User: What surface does this minibinder cover on its target, an ACT domain-containing protein from Acetobacteraceae?

Target: MCDPVLVPVRFSVLAESSPGLLPRLLQPLAKRDLTVDAMTARREGCDMRVELVLEAMPAEMVHLVAGNLGQVIGVMEVRVDTGSALKLVA

Starting binder: MKKLSKEELKKLEKAYKLGEKVLSGKIDIKEMRKKMPLEEAWELMEKMPKELLKFAADISVSFRGYSAKDLQLLIAAEKAKKIAKEIKKN

Reply: It covers a strand edge, the neighbouring helix and nearby loops. The binder's strand pairs with the target's backbone between Val36 and Ala41, while binder Ala68, Leu71 and Ile75 rest on a hydrophobic patch including target Leu22, Leu26, Leu29 and Met39. All structures and binding effects here are computed, and would need experiments to confirm them.

User: If binder alanine 68 to valine and leucine 71 to isoleucine were built together, would they beat the start?

Reply: Probably not; predicted binding falls short. In the binder's helix, Ala68 touches target Leu29 and Ala30, and Leu71 meets target Leu26, Val36 and Met39. The variant has no reliable placement. Both new side chains branch near the backbone, which may suit this helix poorly. The start remains the working design.

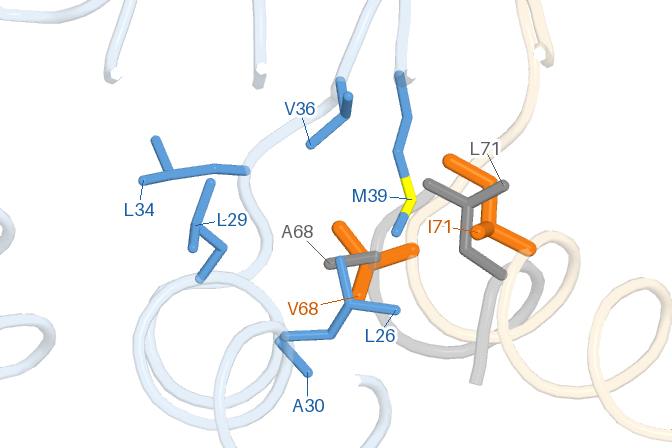
Binder alanine 68 to valine and leucine 71 to isoleucine near target Leu26, Leu29 and Met39, with old side chains gray, new ones orange and target residues blue. Throughout, dashed lines are the polar contacts of just the one model drawn; a bond that most other predictions lack is treated as absent in the text.

User: How does predicted affinity change with tyrosine 66 to tryptophan and glutamine 72 to leucine?

Reply: It falls sharply. Binder Tyr66 pairs with target Val36 through the backbone, while Gln72, on the binder's helix, hydrogen-bonds to target Gln27 and the Pro23 backbone. Leucine's side chain cannot make those bonds, a possible cost, though the variant's position is uncertain.

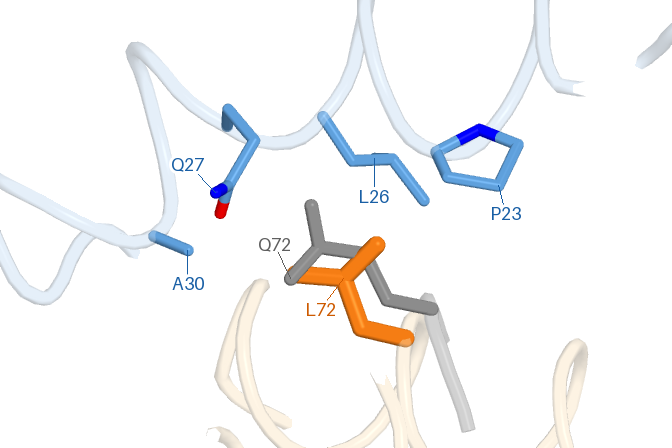
Binder glutamine 72 to leucine beside target Pro23, Leu26 and Gln27.

User: What's glycine 65 to asparagine likely to do to binding?

Reply: The prediction is that it enhances it, so Asn65 joins the working design. This strand position keeps its backbone bonds to target Val36 and Asp37, and binder Lys79 gains contact with target Pro23. Replacing flexible glycine may steady the strand.

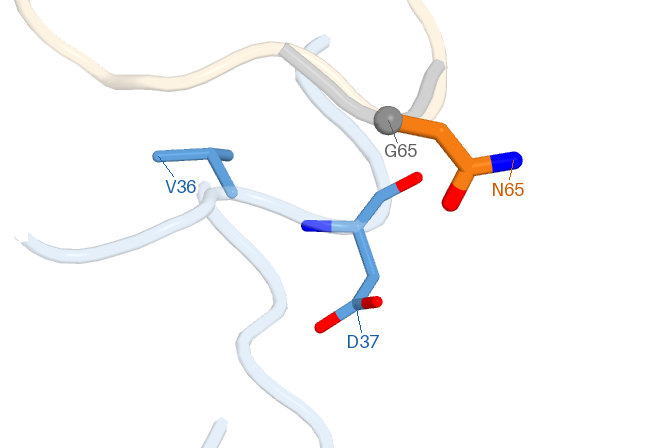
Binder glycine 65 to asparagine beside target Val36 and Asp37.

User: Would alanine 57 to lysine with lysine 79 to glutamate hurt the binder's grip?

Reply: No, the predicted grip improves, and both swaps stay. Like alanine, binder Lys57 bonds through its backbone to target Ser17 and lies against Ser18 and Pro19 in that loop. On another binder helix, Glu79 loses lysine's bond to the target's Pro19 backbone and only grazes its Gly20 and Pro23. These contacts don't explain the gain.

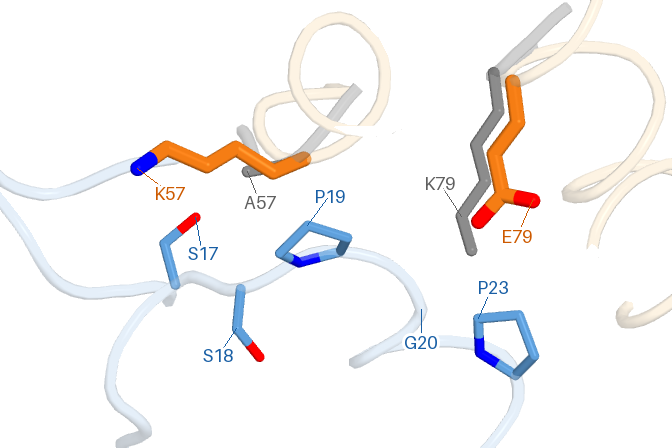
Binder alanine 57 to lysine and lysine 79 to glutamate near target Ser17, Pro19 and Pro23.

User: Is leucine 52 to alanine with serine 60 to alanine neutral for binding?

Reply: No, it's predicted to be very detrimental. The binder's helical Leu52 has no lasting target contact, and its loop residue Ser60 only brushes target Ala41 and Arg42. No dependable bound arrangement emerges afterwards; perhaps the swaps disturb the binder's own shape.

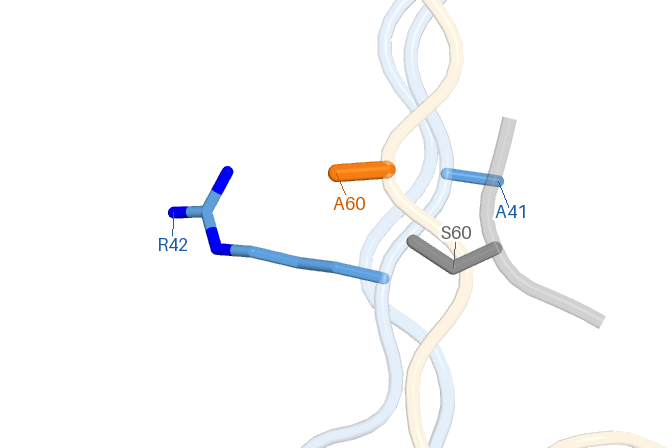
Binder serine 60 to alanine, overlaid on the earlier pose near target Ala41 and Arg42.

User: Would a variant with asparagine 65 to aspartate and serine 67 to valine beat the working design?

Reply: Probably not; it's expected to fall far short. Binder Asn65 pairs with target Val36 and Asp37, and binder Ser67 skims target Leu34, Thr35 and Val36. The new contacts are uncertain. Aspartate might repel target Asp37, but either swap could be responsible.

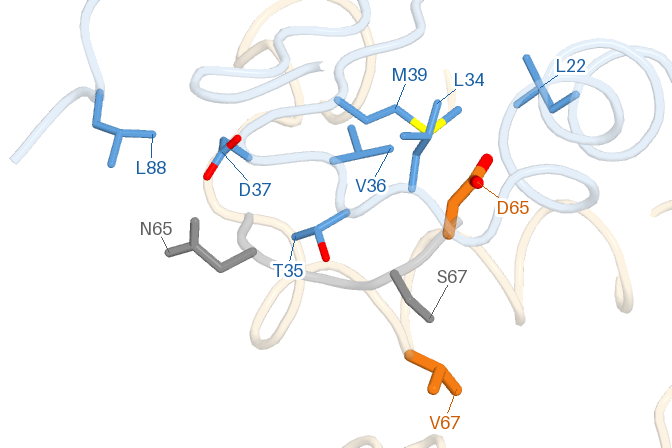
Binder asparagine 65 to aspartate and serine 67 to valine, overlaid on the earlier pose near target Thr35, Val36 and Asp37.

User: Describe the change in predicted affinity from phenylalanine 63 to tyrosine with serine 67 to methionine.

Reply: It drops steeply. In the binder's strand, Phe63 shares backbone bonding with target Met39, and Ser67 lightly touches target Leu34 through Val36. The variant finds no convincing fit. The added hydroxyl or longer side chain may be hard to accommodate.

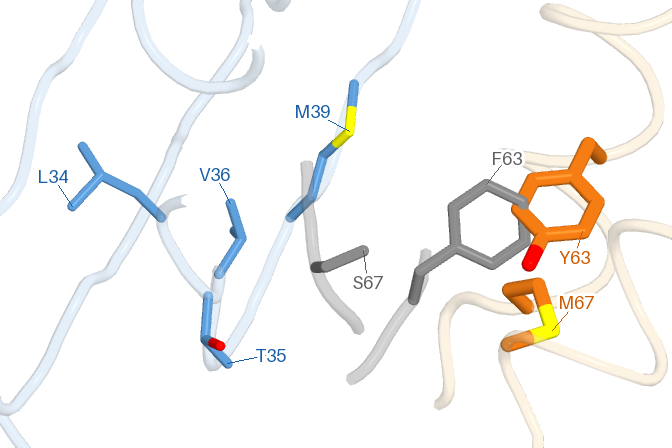
Binder phenylalanine 63 to tyrosine and serine 67 to methionine, overlaid on the earlier pose near target Thr35 and Met39.

User: What are arginine 64 to glutamate and isoleucine 75 to alanine likely to do?

Reply: They greatly diminish predicted binding. Binder Ile75 covers target Leu22, Pro23 and Met39, whereas alanine reaches only Leu22. On the binder's strand, Glu64 still grazes target Val36 and Asp37 but no longer Ala38. Lost hydrophobic packing or repulsion from Asp37 may outweigh a new bond from binder Glu79 to the target's Gly20 backbone.

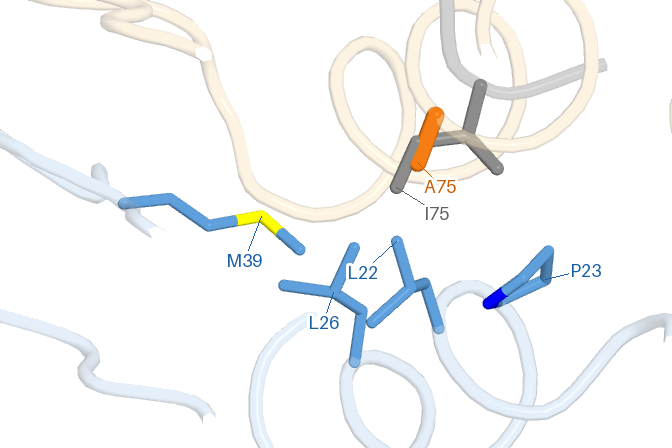
Binder isoleucine 75 to alanine beside target Leu22, Pro23 and Met39.

User: Would serine 67 to alanine alone hurt the grip?

Reply: Yes, modelled binding weakens greatly. Binder Ser67 makes only glancing contact with target Leu34 through Val36, yet removing its hydroxyl leaves no trustworthy complex. That hydroxyl may stabilize the start of the following binder helix. Valine and methionine lack it too, which fits the earlier steps.

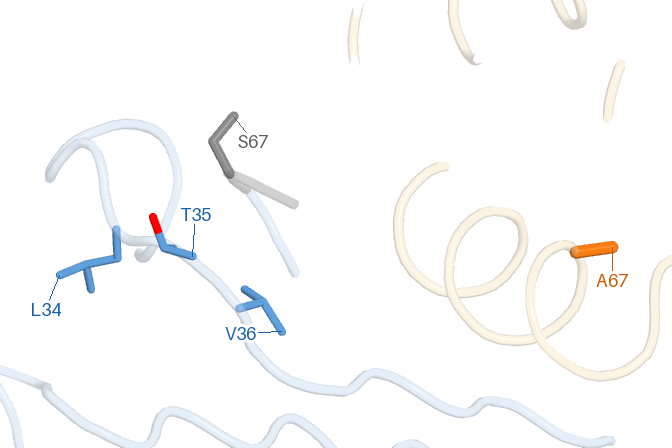
Binder serine 67 to alanine, overlaid on the earlier pose near target Leu34, Thr35 and Val36.

User: Is alanine 68 to aspartate with lysine 69 to alanine a neutral change?

Reply: No, it's computed to be very harmful. Binder Ala68 nestles against target Leu29 and Ala30, and binder Lys69 forms a salt bridge with target Asp33. Where the variant sits is unclear, but it plausibly pushes a charge against a hydrophobic surface while giving up that bridge.

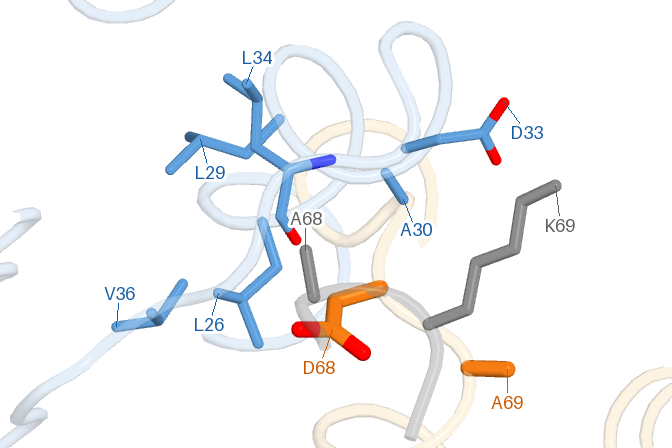
Binder alanine 68 to aspartate and lysine 69 to alanine, overlaid on the earlier pose near target Leu29, Ala30 and Asp33.

User: Assuming lysine 57 to tyrosine and aspartate 58 to phenylalanine were built, would they outdo the working design?

Reply: Probably not; predicted binding is much weaker. Binder Lys57 lies along the target's Ser17 to Pro19 loop, and binder Asp58 forms a salt bridge with target Arg43. The variant cannot be placed with confidence. Losing that charge pair or adding bulky rings could explain it.

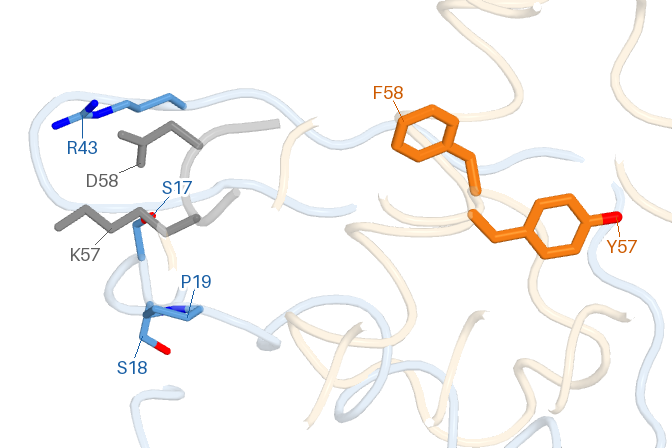
Binder lysine 57 to tyrosine and aspartate 58 to phenylalanine, overlaid on the earlier pose near target Pro19 and Arg43.

User: How does predicted affinity respond to lysine 57 to tryptophan?

Reply: It falls a long way. Binder Trp57 rests against target Ser17, Ser18 and Pro19, trading the backbone bond to Ser17 for a bond to Ser18's backbone. Binder Asp58 also loses its salt bridge with target Arg43, suggesting that the large ring shifts the neighbouring binder loop.

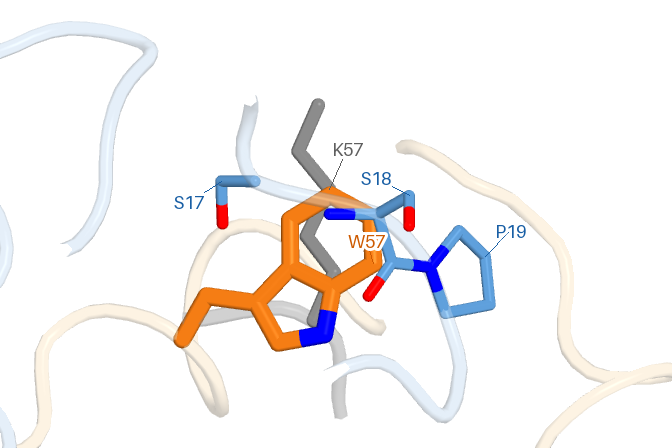
Binder lysine 57 to tryptophan beside target Ser17, Ser18 and Pro19.

User: What's serine 60 to glutamine likely to do?

Reply: It's expected to diminish binding substantially. Binder Ser60 only brushes target Ala41 and Arg42, while glutamine leans on target Arg43. That new contact doesn't explain the loss, though serine may better support the shape of the binder's loop.

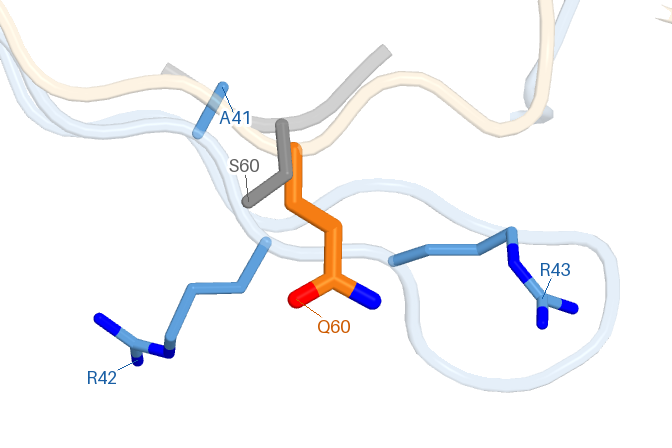
Binder serine 60 to glutamine beside target Ala41, Arg42 and Arg43.

User: Would leucine 53 to lysine with lysine 54 to glutamate loosen the grip?

Reply: No, modelled binding improves, and both swaps enter the working design. Binder Lys53 keeps leucine's contact with target Pro19, and binder Glu54 settles against that proline, which Lys54 only grazed. Fuller coverage of the ring by this helix may help, but neither swap can be credited alone.

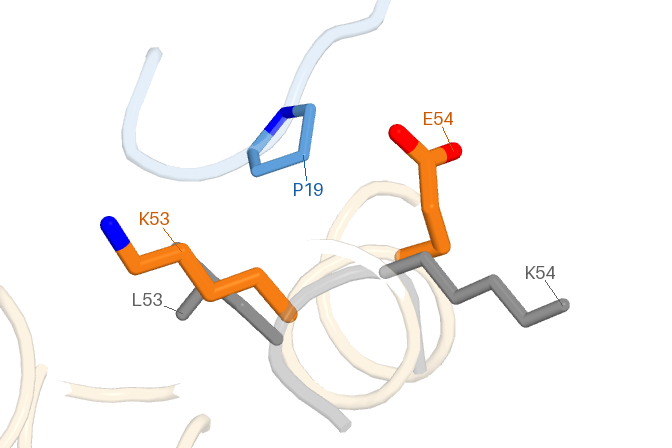
Binder leucine 53 to lysine and lysine 54 to glutamate beside target Pro19.

User: Is serine 62 to glutamate with tyrosine 66 to methionine neutral?

Reply: No, it's predicted to be strongly detrimental. On the binder's strand, Ser62 skims target Met39 and Thr40, and Tyr66 pairs with target Val36. The variant has no well-defined binding position. Either swap might unsettle the strand pairing.

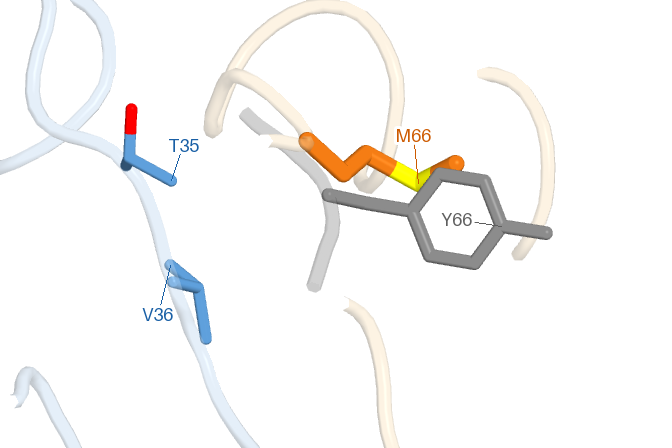
Binder tyrosine 66 to methionine beside target Thr35 and Val36.

User: If serine 60 to alanine accompanied tyrosine 66 to methionine, would that beat the working design?

Reply: Probably not; computed binding falls far short. Binder Ser60 lightly touches target Ala41 through Arg43, and binder Tyr66 bonds to target Val36, but the variant's contacts are unresolved. Each swap also appears in an earlier unfavorable pair, and this step cannot separate them.

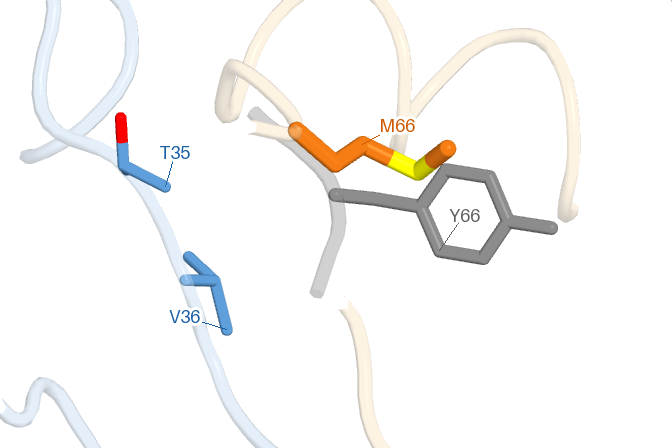
Binder tyrosine 66 to methionine with target Thr35 and Val36.

User: Describe the change in predicted affinity from tyrosine 66 to methionine alone.

Reply: It falls sharply, so this swap could suffice to explain the previous two losses. Binder Met66 keeps the backbone bond to target Val36. Elsewhere, binder Val61 loses its packing against target Ala41, while binder Trp42 gains contact with target Arg24. Tyrosine may help hold the strand in position.

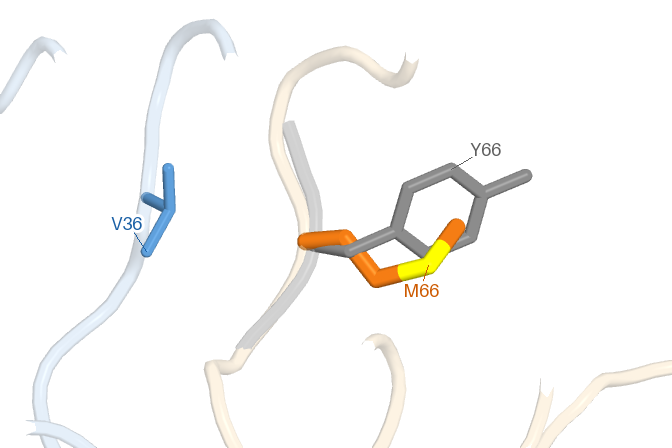
Binder tyrosine 66 to methionine beside target Val36.

User: Which design comes out best?

Reply: The one carrying glycine 65 to asparagine, alanine 57 to lysine, lysine 79 to glutamate, leucine 53 to lysine and lysine 54 to glutamate. It is predicted to bind far better than the start, with a confidently modelled interface.

Final binder: MKKLSKEELKKLEKAYKLGEKVLSGKIDIKEMRKKMPLEEAWELMEKMPKELKEFAKDISVSFRNYSAKDLQLLIAAEEAKKIAKEIKKN

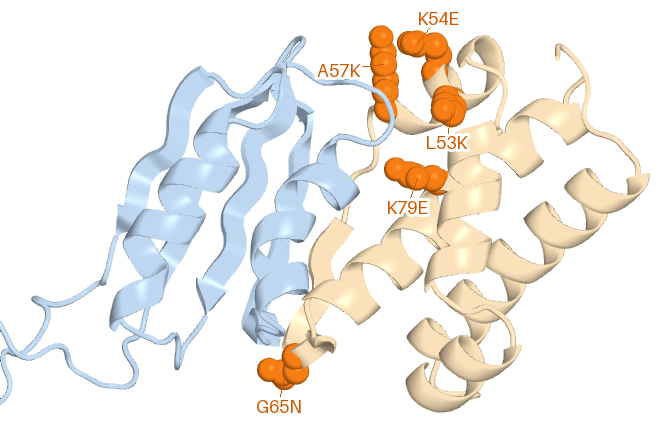
The whole final complex, with the target pale blue, the binder pale orange and side chains that differ from the start as orange spheres.

User: What does this target want from a binder?

Reply: The predictions favor a binder strand pairing with the target's edge through Val61, Phe63, Asn65 and Tyr66, with asparagine preferred over glycine at 65. Against the target's hydrophobic patch, they favor small Ala68 and larger aliphatic Leu71 and Ile75 on the binder's helix. Around that core, binder Asp58 and Lys69 complement the charges of target Arg43 and Asp33, and binder Gln72 offers an amide to target Gln27. Long, flexible binder Lys53, Glu54 and Lys57 cover target Pro19. Many of these preferences rest on contacts or paired swaps.

The clearest predicted warnings come from single swaps in the binder: avoid tryptophan at 57, glutamine at 60, methionine at 66 and alanine at 67. The predictions favor keeping binder Ser60 and Ser67, even though they scarcely touch the target.